The starting design is a 77-residue helical minibinder that rests its second and third helices against the IIB subunit of a bacterial fructose-specific phosphotransferase system (PTS).

Target sequence: MKKIVAITACPTGIAHTFMAAKALETAGKKLNYDIKVETQGATGIKNKITVQEIADADAVIFAVETKVREEERFKDKIIHKISVKEAIKNAEKAINDALAL

Starting binder: GNLSEAEARRIVEENAQLFEDTLERVLREDPGISDSTLIDVAIKFASYIEEGVESEDVARRIMERAWNILMSIIASR

In silico complex, binder last:
């Protein structure tokens, strides 16, 4: 089973980051992938991705409008970087593109 | 503050209904709206709702309801 990890991050509030995370989670489940989405916002990091989960990941997605906190965790991974709105609108494509890198 | 669960549920339901009513009005006024544009409108309105809600827990519950409403509307088109 493919393992996907993703970060959503937006400076304005939880609506954008939550919607992007839900879109990615919904798409990953529909595609029968194991997906974990960390959200980063004004109140901190939620559902934080562990070092082991990063090491095991087949794809990494940053769906972001701001700099990712603790980005060094991903220094050895190829990252598919998209906007928050792109993740909301085209989550399946985002996952398939990330897996093709 | 210290909202009771009953008060929290009422606020969640009221805002979820407002979100749905707003999207239904948008669809009536622009039946040809693309899914992409509808999503943009939905996100903007969800952000507006978030600004009016002080509890992060209540806001998050509203956003979950809003996502489900949006997906249901898109699936039905």
């Amino acid at each position: 089973m493919k393992k996907i990890v993703a970060i959503t991050a937006c400076p304005t509030g939880i609506a954008h980051t939550f919607m992007a995370a839900k879109a990615l989670e919904t798409a990953g489940k529909k595609l029968n992938y194991d997906i974990k989405v960390e959200t980063q916002g004004a109140t901190g990091i939620k559902n934080k991705i562990t070092v082991q989960e990063i090491a095991d990941a087949d794809a990494v997605i940053f769906a972001v409008e701001t700099k990712v906190r603790e980005e060094e965790r991903f220094k050895d991974k190829i990252i598919h970087k998209i906007s928050v709105k792109e993740a909301i609108k085209n989550a399946e494509k985002a996952i398939n593109d990330a897996l093709a890198l | 503050g210290n909202l009771s669960e009953a008060e929290a549920r009422r606020i969640v339901e009221e805002n979820a209904q407002l979100f749905e009513d707003t999207l239904e009005r948008v669809l009536r006024e622009d039946p040809g709206i693309s899914d992409s544009t509808l999503i943009d409108v939905a996100i903007k309105f969800a952000s507006y709702i978030e600004e009016g809600v002080e509890s992060e827990d209540v806001a998050r519950r509203i956003m979950e309801r809003a996502w489900n409403i949006l997906m249901s509307i898109i699936a039905s088109r």

On binder helix 2, Ser36, Ile39 and Asp40 gather around target Lys89, Ile43 lies against target His16 and Ile88, and Glu50 hydrogen-bonds to the backbone of target Ile14 and Ala15. On helix 3, Glu56 hydrogen-bonds to target Thr43, while Arg60, Met63 and Glu64 surround target Phe18 and Trp67 covers target Met19, Lys22 and Ala23.

All structures here are predicted, and every binding outcome is computed from their interfaces rather than measured. Each variant is made from and compared with the template, the best design up to that point.

## Variant 1

I39L/S47L/A66K sharply reduces predicted binding. In the template, Ile39 leans on target Lys89, Ser47 grazes target Ala15 and His16, and Ala66 lies at the edge of target Met19. The variant cannot be placed reliably. Larger side chains at 47 and 66 may crowd the interface, but the three effects cannot be separated.

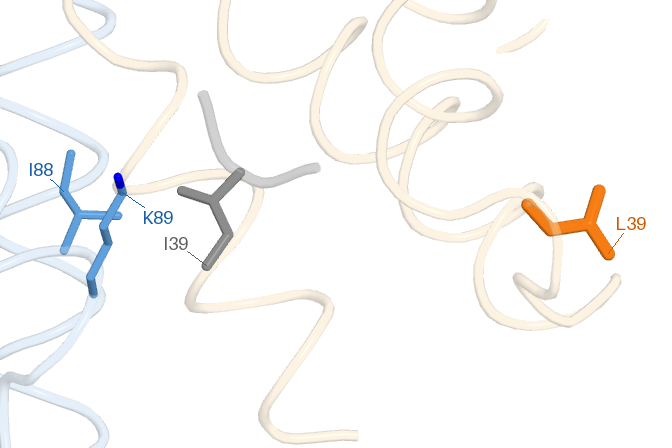
I39L overlaid on the template's pose near target Ile88 and Lys89, with the old side chain gray, the new one orange and target residues blue. Only one of the repeated predictions is pictured each time, with dashes for its possible hydrogen bonds; the text follows the consensus of the predictions, so the two can differ.

## Variant 2

With S36Y/E50H, predicted affinity decreases steeply. Tyr36 trades a hydrogen bond to target Lys89 for packing against Lys85 and Lys89. His50 still touches target Ile14 but loses both backbone hydrogen bonds, probably because imidazole is a poor stand-in for a carboxylate. Binder Asp40 also loses its salt bridge to target Lys89, and Glu56 leaves target Thr43.

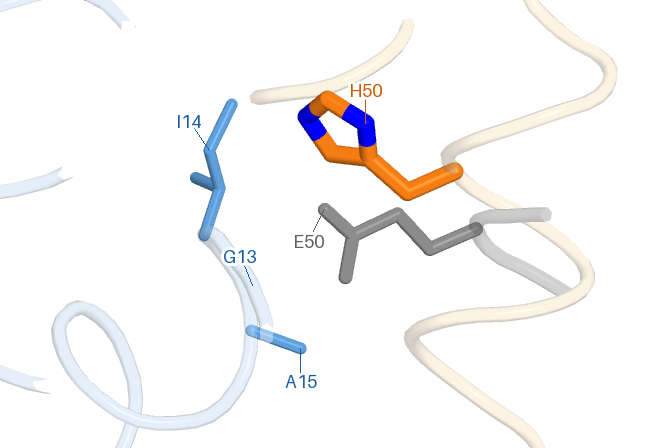
E50H beside target Gly13, Ile14 and Ala15.

## Variant 3

S36Q/W67Q is strongly disfavored by the calculation, and no dependable binding mode emerges. Ser36 supplies a hydrogen bond to target Lys89 in the template, while Trp67 spreads across target Met19, Lys22 and Ala23. Glutamine probably cannot replace that broad aromatic surface, though the change at 36 may contribute.

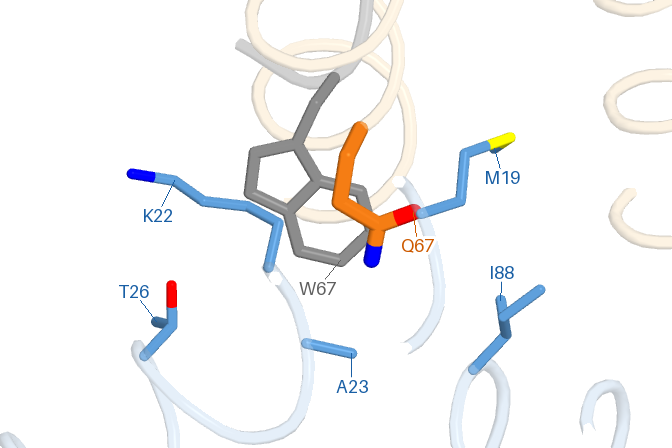
W67Q with target Met19, Lys22, Ala23 and Thr26.

## Variant 4

S47A/E50D/R60E improves predicted binding and becomes the template. The shorter Asp50 keeps the backbone hydrogen bonds to target Ile14 and Ala15. These residues begin a helix, where exposed backbone NH groups suit a negative charge. Glu60 retains contact with target Phe18, adds Ile14 and forms a salt bridge with target Lys46, which arginine would be expected to repel. Ala47, like serine, only skims the target. Either acidic substitution could account for the gain.

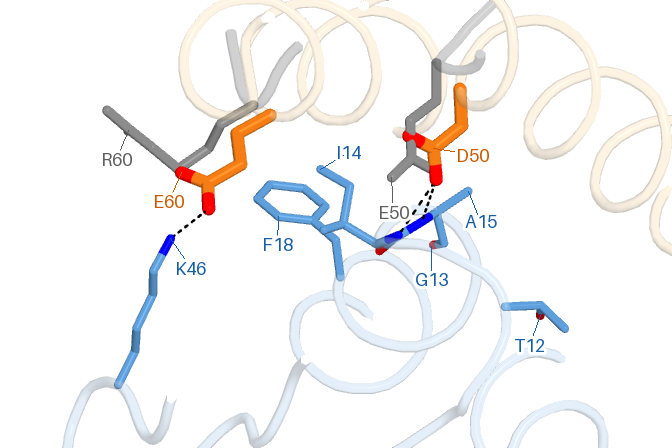
E50D/R60E among target Gly13, Ile14, Ala15, Phe18 and Lys46.

## Variant 5

A47S/E60R/I74M is predicted to weaken binding. Ser47 gains a hydrogen bond to target His16, but Arg60 gives up target Ile14 and the Lys46 salt bridge, keeping only Phe18. Position 74, late in helix 3, makes no lasting target contact with either side chain, so the charge reversal at 60 is the likeliest cause.

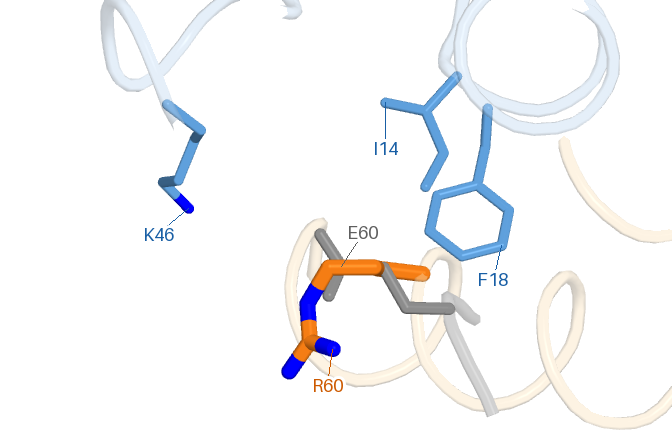
E60R next to target Ile14, Phe18 and Lys46.

## Variant 6

For I33V/D50N, predicted binding is greatly reduced, and the binder's placement becomes uncertain. Ile33 is a loop residue without consistent target contact, whereas Asp50 holds the backbone of target Ile14 and Ala15. Asparagine has a similar shape but no charge, suggesting that charge matters here, although an effect of Val33 on the fold remains possible.

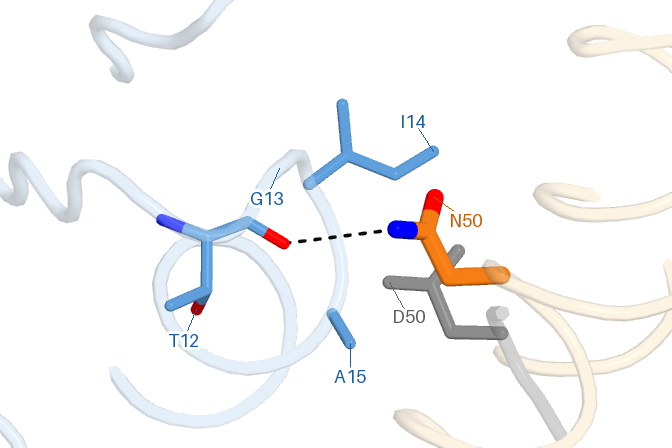
D50N beside target Thr12, Gly13, Ile14 and Ala15.

## Variant 7

S55D/A59I/I74M brings a large increase in predicted affinity, and all three substitutions are carried forward. On helix 3, Ala59 reaches only target Ile14, while Ile59 meets both Ile14 and Ala15, plausibly filling out a hydrophobic patch. Neither loop residue 55 nor residue 74 engages the target steadily, so Ile59 is the most direct explanation, though it is not tested alone. Contacts on helix 2 also change: Ala42 replaces Ala46 against target Met19, and Ile43 exchanges packing with target His16 for a backbone hydrogen bond.

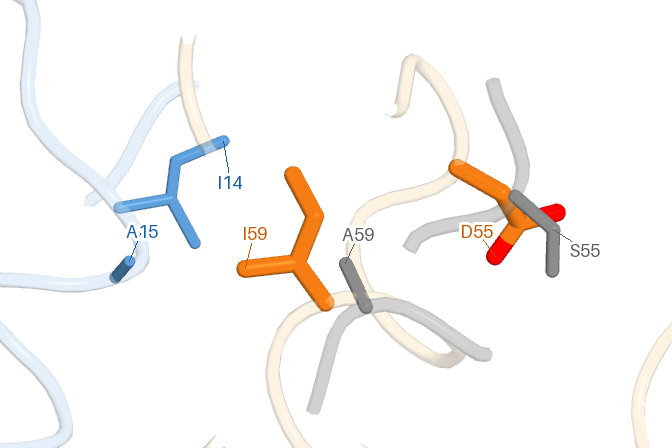
S55D/A59I with target Ile14 and Ala15.

## Variant 8

E56D/E60S is disfavored by the calculation. Asp56 keeps a hydrogen bond to target Thr43 but loses the packing and backbone hydrogen bond that glutamate makes there. Ser60 still touches target Phe18 but no longer pairs with Lys46. Both side chains may be too short to engage this target loop fully.

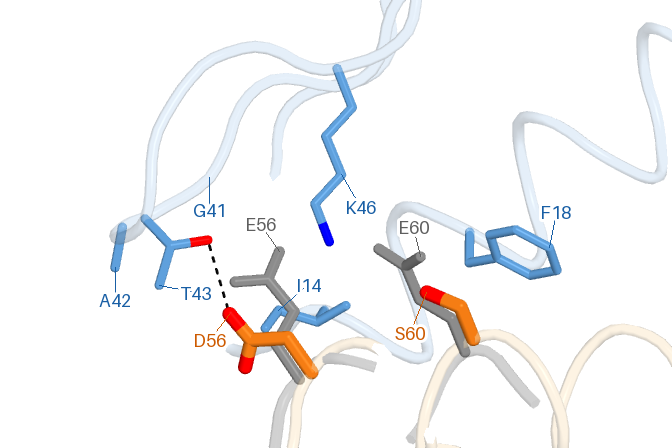
E56D/E60S facing target Ile14, Phe18, Thr43 and Lys46.

## Variant 9

A46E/E64V/M71V is predicted to weaken binding severely, and yields no trustworthy complex. Ala46 sits close against target Ala15 and His16, where a larger, charged side chain may not fit. Valine at 64 cannot reproduce glutamate's salt bridge to target Lys22. Met71 only brushes target Thr26 and seems less likely to be responsible.

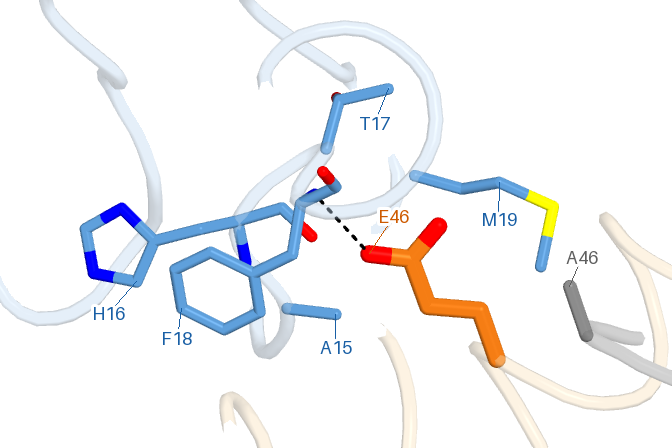
A46E near target Ala15, His16 and Met19.

## Variant 10

With I39Q/E64W/W67N, predicted binding is much reduced. Gln39 keeps target Lys89 but loses Ile88. Trp64 rests against target Lys22, without glutamate's salt bridge or its contact with Phe18. Asn67 reaches only target Lys22, whereas Trp67 also covers Met19 and Ala23 and hydrogen-bonds to Thr26. A tryptophan at 64 apparently does not make up for these losses.

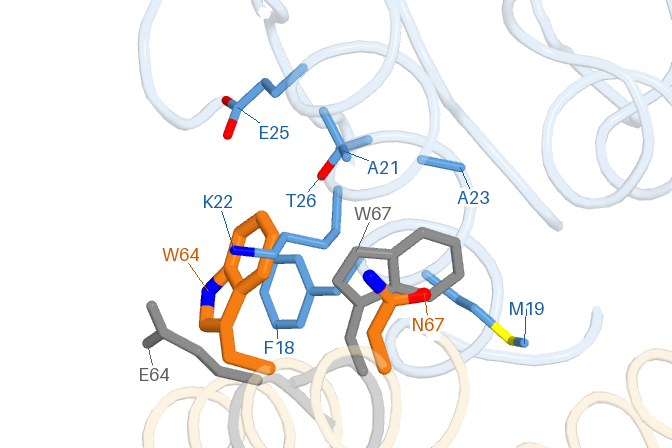
E64W/W67N along target Phe18, Met19, Lys22, Ala23 and Thr26.

## Variant 11

A47S/E54R is favored by the calculation and becomes the template. Ser47 turns a glancing contact with target His16 into a hydrogen bond, while loop residue 54 has no steady partner on the target before or after. Binder Ile43 also picks up target Met19, and Glu60 picks up target Ile14. The new hydrogen bond plausibly helps and may have been outweighed by E60R in variant 5, but an indirect contribution from Arg54 cannot be excluded.

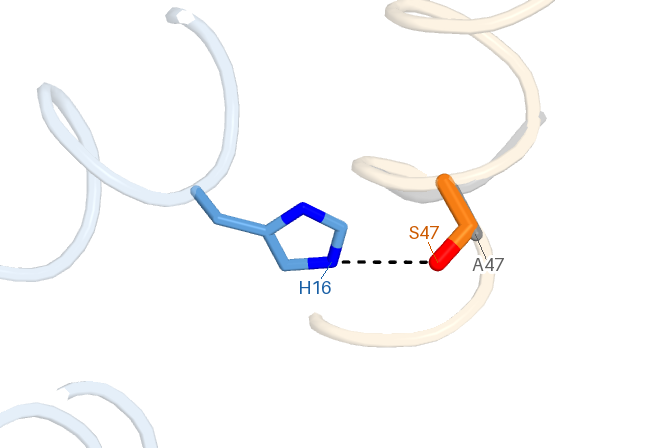
A47S beside target His16.

## Variant 12

I39W/D50Y causes a large decrease in predicted affinity. Asp50 now hydrogen-bonds to the backbone of target Ile14, Ala15 and His16, and also to the His16 side chain. Tyr50 makes none of these bonds and hardly reaches the surface, which probably explains much of the drop. Trp39 contacts target Ile88 in place of Lys89, and binder Ile43 loses its backbone hydrogen bond with target His16.

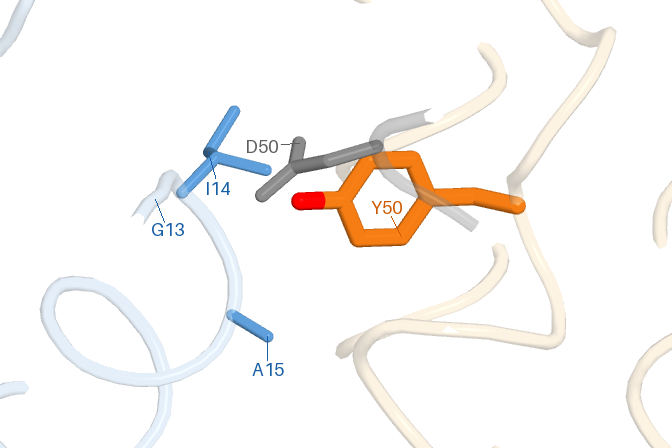
D50Y near target Gly13, Ile14 and Ala15, with the template overlaid on the variant's pose.

## Variant 13

M63S/E64W/M71T is heavily disfavored by the calculation, leaving the bound arrangement unresolved. Met63 lies among target Ala15, Phe18 and Met19, a nonpolar patch that a small, polar serine would probably leave uncovered. E64W again removes the charge that pairs with target Lys22, while Met71 has little contact to lose.

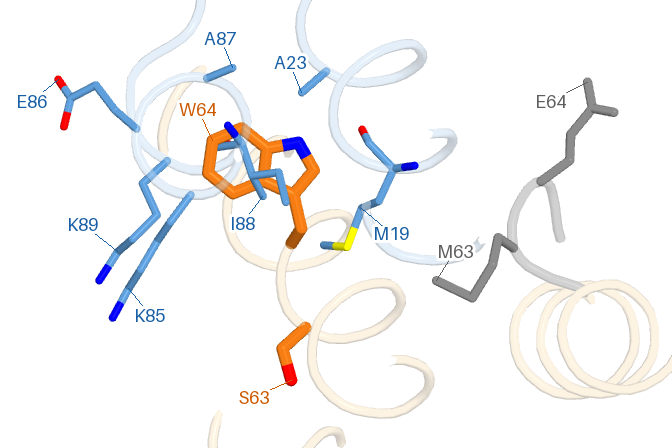
M63S/E64W overlaid on the template's pose, with target Met19, Ala23, Lys85, Ile88 and Lys89.

## Variant 14

For D50E/E60R/E64K, predicted affinity decreases sharply. There is no reliable model of the new contacts, but Glu60 and Glu64 pair with target Lys46 and Lys22 in the template, so two positive replacements likely turn attraction into repulsion. Glutamate at 50 binds the target backbone in the starting model, making it a less obvious cause.

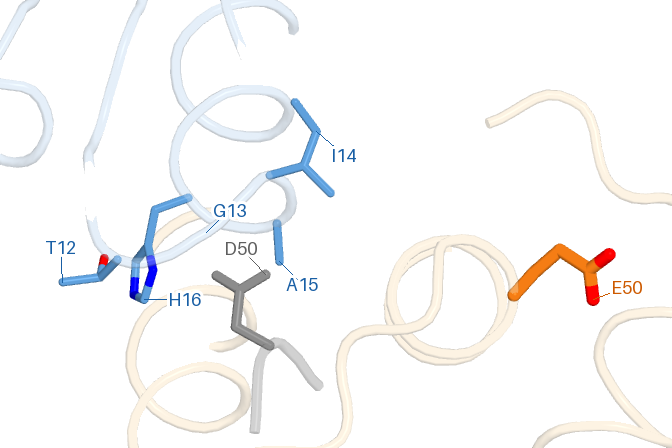
D50E overlaid on the template's pose beside target Gly13, Ile14, Ala15 and His16.

## Variant 15

A42G/E60Y/I73R leaves predicted binding essentially unchanged, and the template is kept. Tyr60 lies against target Ile14, Phe18 and Lys46 as glutamate does, but without the salt bridge. Gly42 loses most of alanine's contact with target Met19, and residue 73 stays off the interface. Aromatic packing may compensate for the missing charge pair.

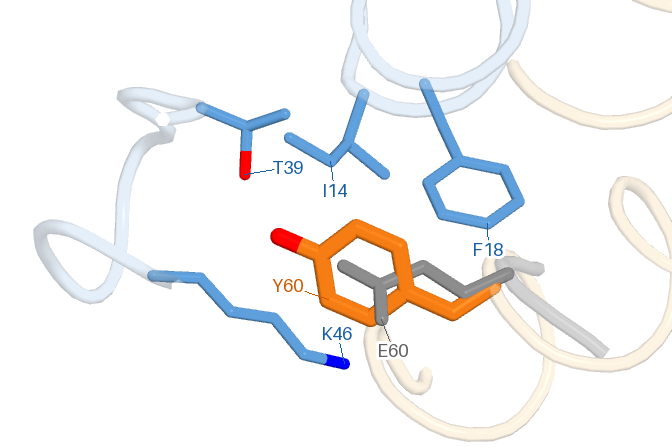
E60Y among target Ile14, Phe18 and Lys46.

## Variant 16

I39Q/D50T/M63R is predicted to weaken binding greatly, and the binder finds no well-defined position. Threonine at 50 removes the carboxylate that holds the target backbone, and Arg63 would bring charge to target Ala15, Phe18 and Met19. Either could be damaging, and Gln39 may also disturb packing against target Lys89.

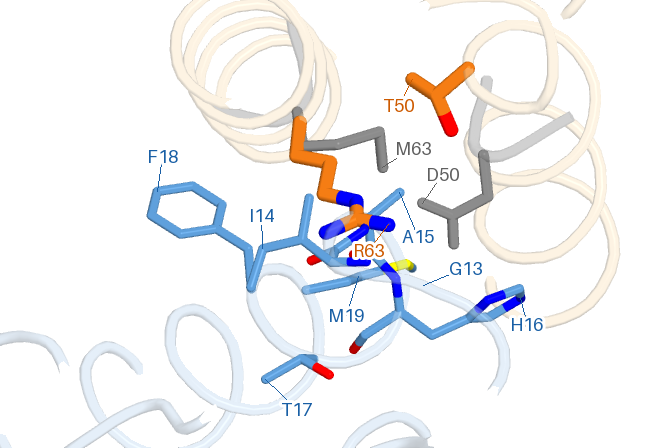
D50T/M63R overlaid on the template's pose, with target Ile14, Ala15, His16, Phe18 and Met19.

## What the target wants

The best design overall is variant 11, which differs from the start by E50D/E54R/S55D/A59I/R60E/I74M. Its predicted binding is greatly improved, and its interface is modelled with confidence.

Final binder: GNLSEAEARRIVEENAQLFEDTLERVLREDPGISDSTLIDVAIKFASYIDEGVRDEDVIERIMERAWNILMSIMASR

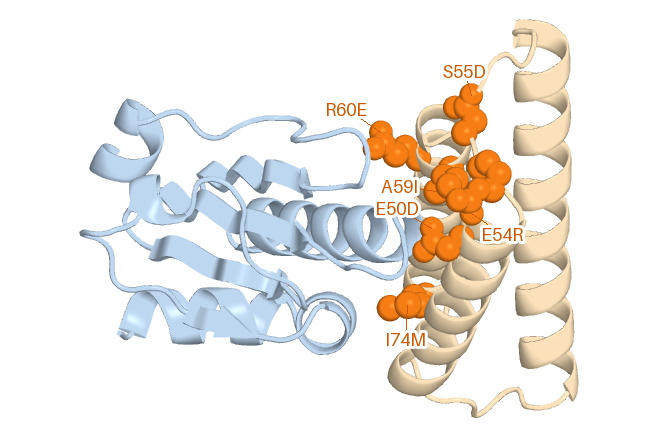
The final complex, with the target pale blue, the binder pale orange and side chains that differ from the start as orange spheres.

The predictions favor a binder that caps the target helix beginning at Ile14 and covers its nonpolar face. Because substitutions come in groups, the preferences at single positions are inferences. The clearest is a carboxylate at binder position 50, aspartate in the best design, to accept hydrogen bonds from the target backbone. Beside it, small residues suit 46 and 47, with Ser47 able to hydrogen-bond to target His16. Hydrophobic Ile59 and Met63 and aromatic Trp67 cover the helix from target Ile14 to Thr26, while binder Ile39 and Ile43 extend the contact toward target Ile88 and Lys89.

Around this core, the predictions favor acidic side chains: binder Asp40, Glu60 and Glu64 pair with target Lys89, Lys46 and Lys22, respectively, and Glu56 reaches target Thr43. Tyrosine also appears tolerated at 60. The calculation disfavors designs that remove the charge at 50, add bulk at 46 or 47, put polar residues in place of Met63 or Trp67, or turn positive side chains at 60 and 64 toward the target's lysines.